# A nanobody against the helical face of a DUF6471 protein

The target was a DUF6471 domain-containing protein from Paraburkholderia caribensis. The site centred on a helical stretch where leucines lie among charged side chains, with loops on either side.

Target sequence: MTKTSSSGNSSEYELTARLLLKKQLLEHKITYKELSARLARKGIQESPRTIAQKLMRGRFQMAFFLQCMRAIGVEKVTLQCVPIEEEEDGELVENQ

Starting nanobody: EVQLVESGGGLVQAGGSLRLSCVASGITSSKYFLAWYRQPPGNERDWVATILRRIPIYADSVKGRFTVSRDNAKNTLYLQMNSLEPEDTATYYCWDEFNKIWGQGTLVTVSS

Here is the predicted structure of the unmutated complex.
């Protein structure tokens, strides 16, 4: 079974990863251009367009995430991971 | 053309609650990305919350007090604000990341 078609429907994991990185950029008011510049100063070549594409897909490596955190000055981050589904898949939220 | 209209702002005492709405019109695709920002008097516009599909994410300053949600049938983004504090006083804006469009804003004033 292959899930490499990548046509439009990002998995919940990819969406969560995308939002986790985007949250840090939004909190620190860092644009993709500024992030690109900061990464370049640390020897990491990522264009603003490539950064935007990585965020749109949510498939960037964890190492890239850590490079971004160092570039914006974040030493510790709390991650809101995908919820654990052991608690009843059909009854996680009462409101629909 | 996409238009965003916020509503629900007003004057509320500290500890109170408000629910903001942002109605998006002219959207013909499920690829819109709506978010809430706020601009305190005399300050820059700050990000508040974003929801993508059904996954919300919040600025640390509002986490646990604010809840973002949306109703795709009505193309409406909501912001439920609880335990409001005077520092939450701001004009709240809806933002469409895909179309790069701001709404007109709705003023929230939290008095002590």
């Amino acid at each position: 079974m292959t899930k490499t078609s990548s046509s439009g429907n990002s998995s919940e994991y990819e969406l969560t990863a995308r939002l986790l990185l985007k949250k840090q950029l939004l909190e620190h008011k860092i644009t993709y251009k500024e992030l690109s510049a900061r990464l370049a100063r640390k020897g990491i070549q990522e264009s603003p367009r490539t950064i935007a594409q990585k965020l749109m897909r949510g498939r960037f490596q964890m190492a890239f995430f850590l490079q971004c955190m160092r570039a914006i000055g974040v030493e510790k981050v709390t991650l809101q991971c995908v919820p654990i589904e052991e608690e009843e898949d059909g009854e996680l939220v009462e409101n629909q | 053309e996409v238009q965003l209209v916020e509503s629900g702002g007003g004057l509320v005492q500290a500890g109170g609650s408000l629910r903001l709405s942002c109605v998006a019109s002219g959207i013909t695709s499920s690829k819109y990305f709506l978010a809430w920002y706020r601009q305190p008097p005399g300050n820059e516009r700050d990000w508040v919350a974003t929801i993508l599909r059904r996954i919300p994410i919040y600025a640390d300053s509002v986490k646990g007090r604010f809840t973002v949600s949306r109703d795709n049938a009505k193309n409406t983004l909501y912001l439920q604000m609880n335990s409001l504090e005077p520092e939450d006083t701001a004009t709240y804006y809806c933002w469409d990341e895909f179309n790069k469009i701001w709404g007109q804003g709705t003023l929230v004033t939290v008095s002590s």

Every structure and binding outcome here was predicted, and none was measured. Residues are numbered sequentially along each chain, without an antibody numbering scheme.

At the start, the nanobody's CDR2 residues L52, R53, I55 and I57 together covered target leucines L15, L19 and L20. F33 of CDR1 lay against target R18, and E97 of CDR3 formed a salt bridge with target K22. In the framework, W47 rested on target K23, L26 and E27, D60 paired with target K23, and E44 and D46 paired with target K29. A script chose the substitutions, making each variant from the current lead, the best design up to that point.

## CDR2 and the leucine patch

The predicted outcome of R53K for engagement of the target was essentially no change, and the starting design remained the current lead. Lysine leaned on target L15 as arginine had, while binder I55 lost its contact with target E12. Both basic side chains have a long aliphatic stem, which probably explains why either could sit against the leucine.

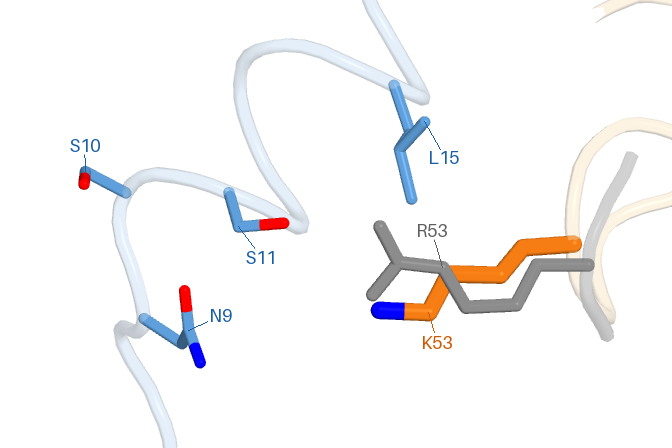
R53K near target N9, S10, S11 and L15, with the old side chain gray, the new one orange and target residues blue. Here and below, any dashes link polar atoms that lie close in one sampled model; only those that persist from model to model count as bonds in the text.

Modelled affinity after R53G+A59L stood far below that of the current lead. No reliable binding orientation emerged. Glycine removed the side chain that had covered target L15, and leucine added bulk where alanine had only grazed target E27. Either could have been responsible.

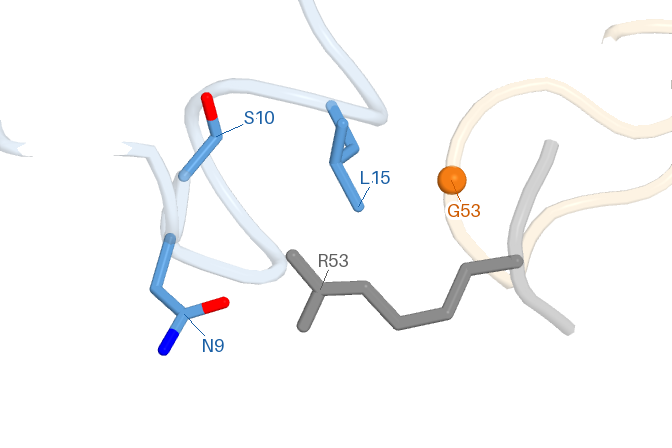
R53G, with the variant laid onto the earlier pose, near target N9, S10 and L15.

For F33V+I55V+Y58I, the computed verdict was neutral, so none was kept. In a shifted pose, V33 only brushed target R18, and V55 held target L15 and L19 but lost E12. Binder I58 made a backbone hydrogen bond with target K23, which tyrosine had scarcely reached, and binder D60 settled against target E27. The losses and gains may have offset one another.

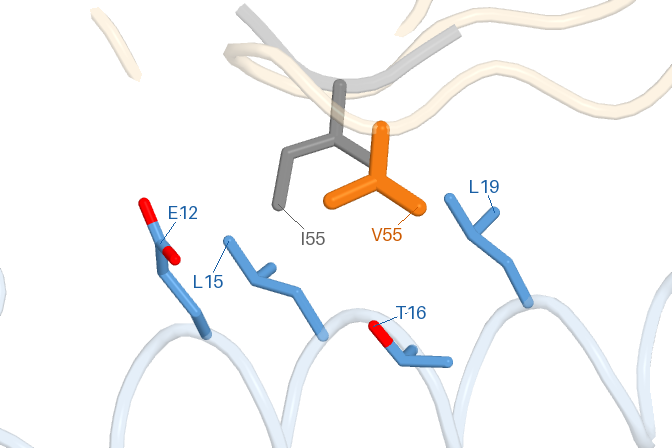
I55V beside target E12, L15, T16 and L19.

The short version for R53V+R54S+I55A was a prediction of much worse binding. The nanobody could not be placed with confidence. R54 had lacked a steady partner, but R53 and I55 had both lain on the target's leucine patch, so shortening them together plausibly removed too much hydrophobic contact.

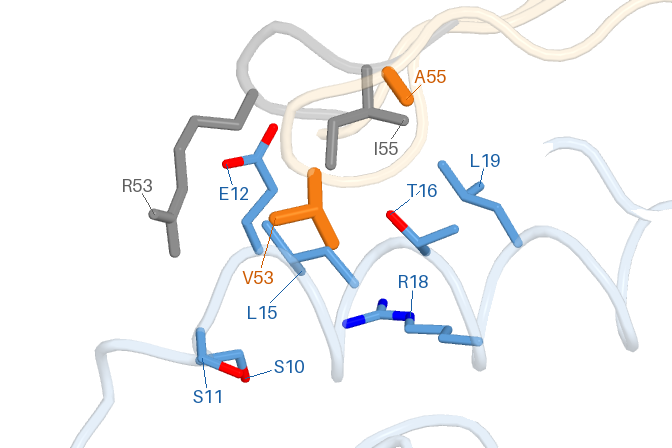
R53V and I55A, laid onto the earlier pose, near target E12, L15, R18 and L19.

R53K+Y58R+E97L brought a large loss in predicted engagement. Again there was no trustworthy pose. Since R53K alone had been tolerated, suspicion fell on the other two: leucine could not keep E97's salt bridge to target K22, and arginine at 58 would put positive charge near target K23.

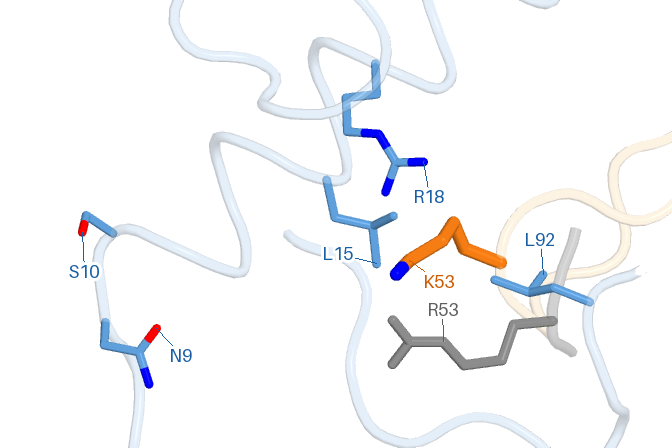
R53K with target N9, S10, L15, R18 and L92.

Expected affinity after L52I+A59L fell far short of the current lead's. The model found no convincing complex. L52 had nestled among target L15, R18 and L19, where a side chain branched nearer the backbone might fit poorly. However, A59L had now appeared in two heavy losses and could equally have been the cause.

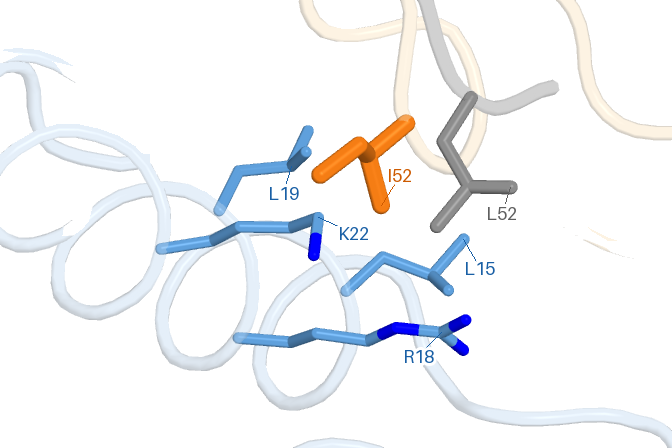
L52I, laid onto the earlier pose, among target L15, R18, L19 and K22.

On I57Y, the computed verdict was a large loss. Isoleucine had fitted against target L19, L20 and K23, and with tyrosine the binding orientation became uncertain. The ring's bulk or its polar hydroxyl may have suited that greasy surface poorly in this design, but there were no new contacts to distinguish the two.

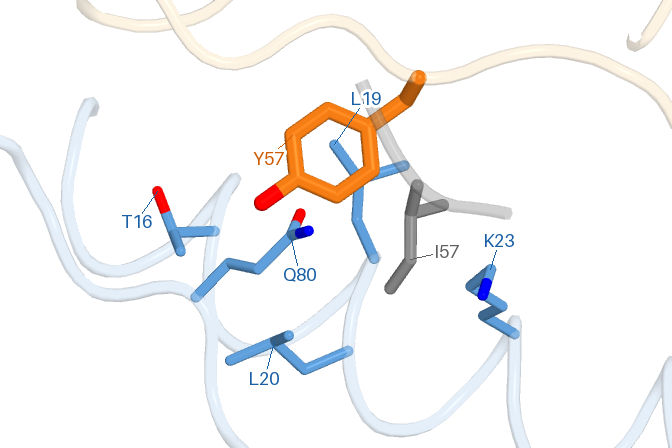
I57Y near target T16, L19, L20, K23 and Q80.

A59Y, in short, was predicted to bind much worse. Alanine had made only glancing contact with target E27, and tyrosine left no dependable pose. Together with the two A59L variants, this isolated substitution suggested that there was little room at binder position 59. The starting design was still the current lead.

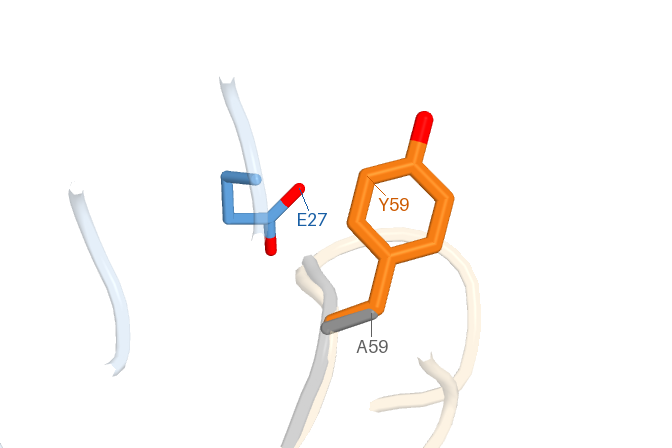
A59Y, laid onto the earlier pose, beside target E27.

## CDR3, CDR1 and the charged flank

The outcome of F98E for predicted engagement was an improvement, and this variant became the current lead. Neither phenylalanine nor glutamate at this CDR3 position held a steady target contact. The pose shifted and binder D60 came to rest against target E27, but the contacts did not directly explain the gain.

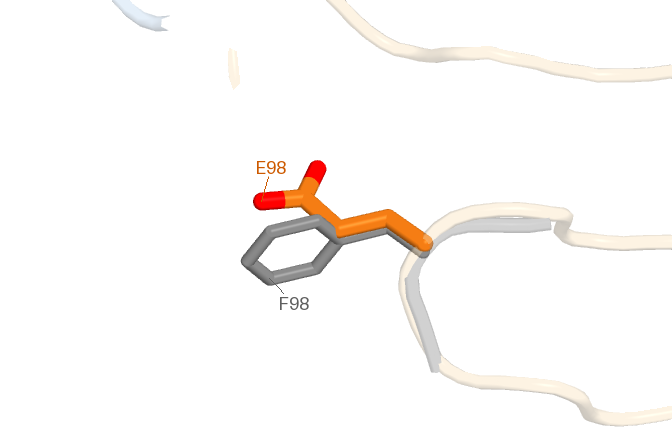
F98E, with the old binder laid onto the new pose and no target residue close enough to draw.

Predicted affinity after K31D+F33E+I55L stood far above that of the current lead, and all three were carried forward with F98E. Where F33 had simply lain against target R18, E33 formed salt bridges with both R18 and K22. Binder position 31 exchanged a contact with target G8 for a backbone hydrogen bond with S7. L55 kept isoleucine's contacts with target L15 and L19, and binder R54 gained a salt bridge to target E12.

An acid reaching two basic residues a helical turn apart was an attractive explanation, although no variant isolated its contribution.

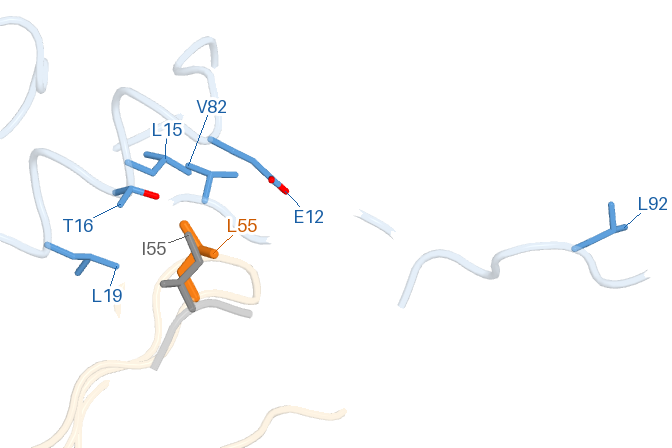
I55L with target E12, L15, T16, L19, V82 and L92.

## CDR2 along the helix

For L52W+R54I, the modelled verdict was a heavy loss. Tryptophan touched the same target residues as leucine, L15, R18 and L19, and binder W47 gained contact with target E27. Isoleucine at 54, though, gave up the salt bridge to target E12 and found no replacement. The missing charge pair, an awkward fit of the indole, or both could have accounted for the result.

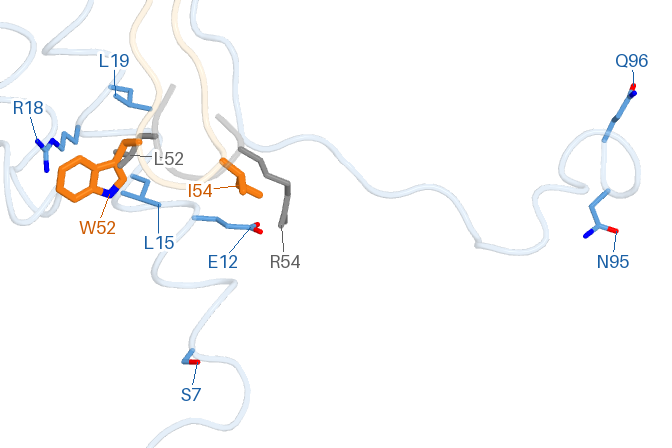
L52W and R54I near target residues including E12, L15, R18 and L19.

The short version for R53W+I57Y+A59H was much weaker expected binding. R53 had by then been hydrogen bonding to the backbone of target S7 and S10 as well as covering L15; tryptophan traded all of that for a contact with target E12. Binder L52 also lost target R18.

Other contacts grew. Y57 added target L20 and Q80, including a hydrogen bond to the Q80 backbone, H59 pressed against target E27, and L55 reached target T16. Touching more of the target evidently did not compensate, and both tyrosine at 57 and bulk at 59 had fared badly before.

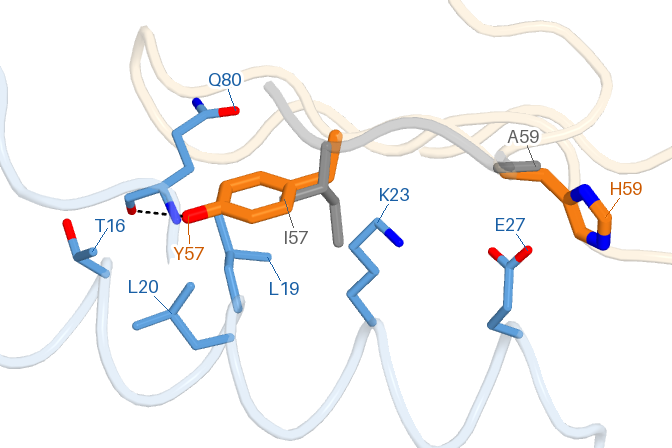
I57Y and A59H near target L19, L20, K23, E27 and Q80.

L52G+R53N+E97T produced a large drop in modelled engagement. None of the new residues kept a steady contact, so their predecessors' hold on the target's leucine patch, N-terminal loop and K22 was gone. The pose moved, and the salt bridges from binder E33 to target R18 and binder R54 to target E12 also broke. New contacts from W47 to target E27 and I57 to target K22 apparently counted for little against so many lost supports.

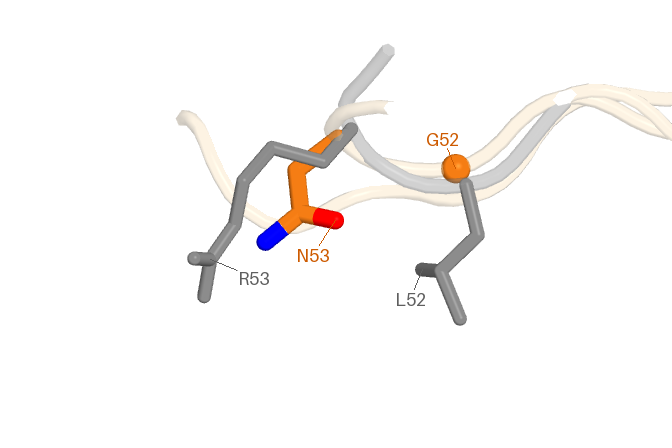
R53N and L52G, with the old binder laid onto the new pose and no target residue close enough to draw.

## The flanking loops and the edge of the leucine patch

Computed affinity after P56K was about level with that of the current lead, which stayed unchanged. Proline at this CDR2 position had no steady partner, and lysine only skimmed target E94. Neighbouring binder L55 gained contacts with target T16 and P83, without evident benefit.

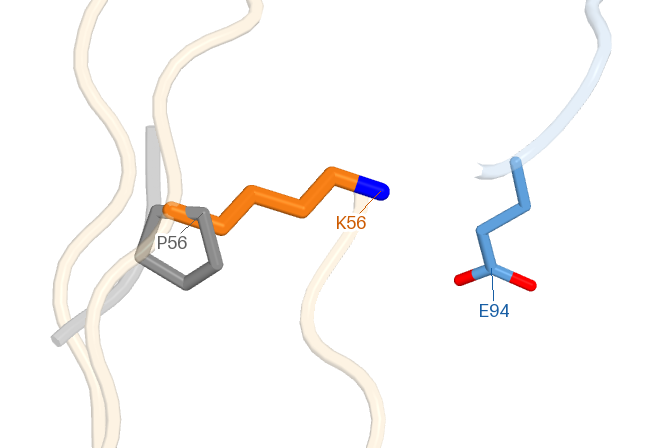
P56K near target E94.

On D31Y, the predicted verdict was neutral, and aspartate was retained. Tyrosine lost the backbone hydrogen bond with target S7 and made no lasting contact of its own. That suggested that neither the bond nor the negative charge at this CDR1 position was essential.

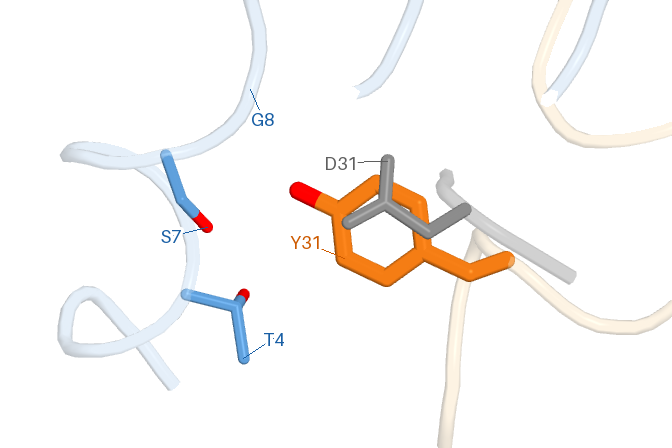
D31Y near target T4, S7 and G8.

P56K+I57F, in short, was predicted to bind better, and it became the current lead. Phenylalanine kept isoleucine's contacts with target L19 and K23 and extended to L20 and Q80, while K56 made a backbone hydrogen bond with target Q80. As the pose shifted, binder D31 and Y32 engaged target S5, W47 reached target E27, and L52 lost target R18.

Because P56K alone had been neutral, the ring probably drove the gain, though the two may have cooperated. Phenylalanine offers tyrosine's broad nonpolar face without a hydroxyl to accommodate. That could explain the contrast with I57Y, but those variants also differed elsewhere.

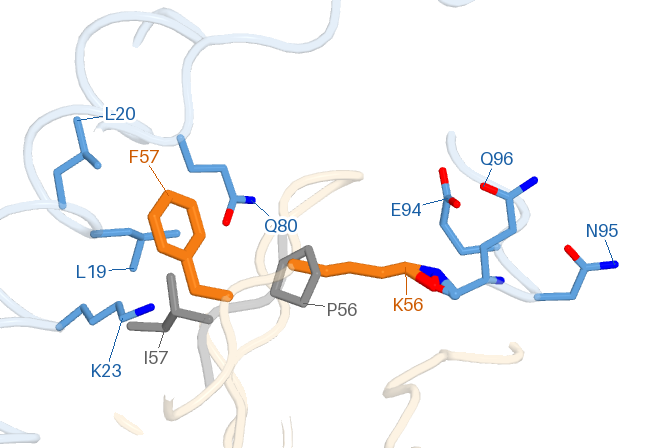
I57F and P56K near target residues including L19, L20, K23 and Q80.

K56I+N99K made no real difference to predicted engagement and was not adopted. Isoleucine preserved the backbone hydrogen bond with target Q80, as one might expect of a bond that needs no particular side chain. CDR3 position 99 had no steady partner before or after. Binder D31 lost its hydrogen bond with target S5 and E98 no longer rested against target S6, suggesting that these loop contacts mattered little.

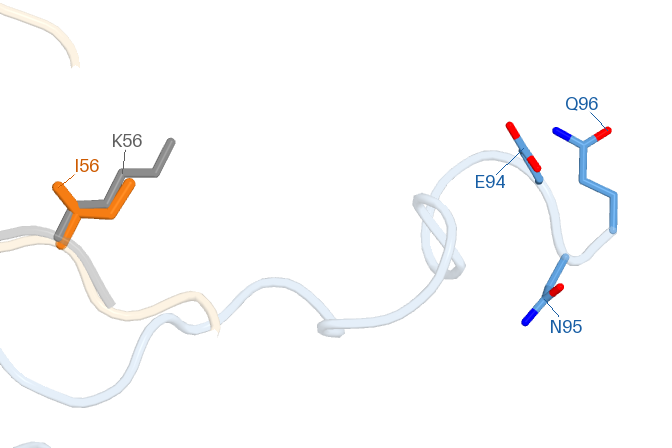
K56I near target E94, N95 and Q96.

Modelled affinity after D31K+F57I stood far below that of the current lead. Both substitutions restored starting residues. Isoleucine held target L19 and K23 but released L20 and Q80, and lysine lost aspartate's contacts with target S5 and G8. In the altered pose, binder Y32 left target S5, W47 left target E27, and R53 lost its bond to the target S7 backbone. Removal of the ring was a likely contributor, but the earlier tolerance of tyrosine at 31 did not establish that a positive charge there was harmless.

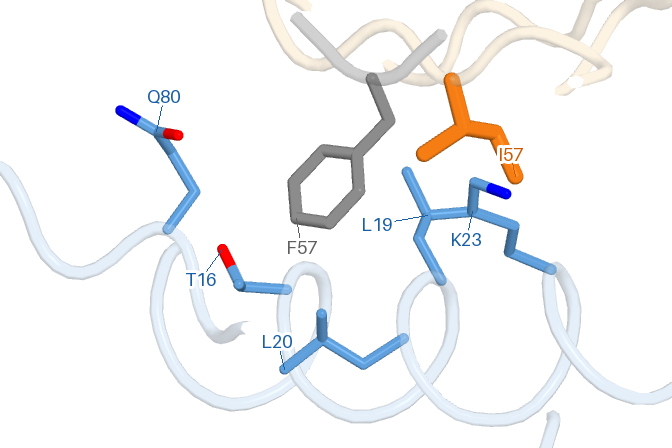
F57I with target T16, L19, L20, K23 and Q80.

## The interface as a whole

The best design overall carried K31D+F33E+I55L+P56K+I57F+F98E. It was predicted to bind far better than the starting nanobody, and its interface was modelled with confidence.

Final nanobody: EVQLVESGGGLVQAGGSLRLSCVASGITSSDYELAWYRQPPGNERDWVATILRRLKFYADSVKGRFTVSRDNAKNTLYLQMNSLEPEDTATYYCWDEENKIWGQGTLVTVSS

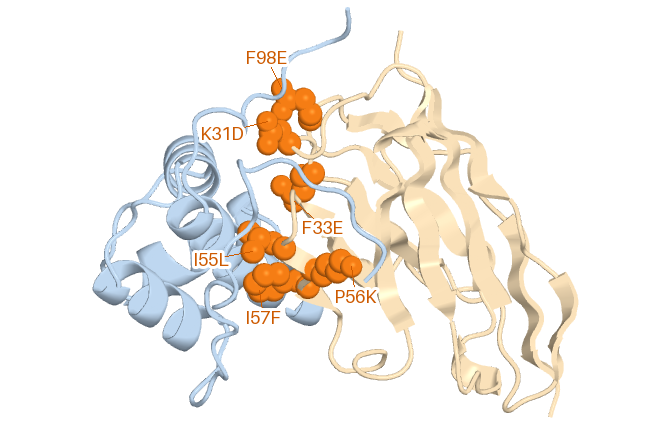
The whole final complex, with the target pale blue, the binder pale orange and side chains that differ from the start shown as orange spheres.

The predictions favored a hydrophobic CDR2 surface over target L15, L19 and L20, with leucine at binder position 52, an aliphatic side chain such as leucine at 55, and phenylalanine at 57. Framework W47 continued that surface along the helix.

Around it they favored complementary charges. Binder E33 faced target R18 and K22, E97 also faced K22, and D60 and D46 met target K23 and K29, while binder R54 paired with target E12 and E87. A long basic side chain suited position 53. Support for these pairings came largely from contacts and combined substitutions, so their individual worth remained uncertain. Glutamate at 98 was favored on its own, although its contact with target S6 appeared only later.

Binder positions 56 and 99 looked permissive, and 31 accepted aspartate or tyrosine. The predictions argued against enlarging A59 or placing tyrosine at 57, and against combinations that replaced L52, shortened R53, or removed the charge from R54 or E97.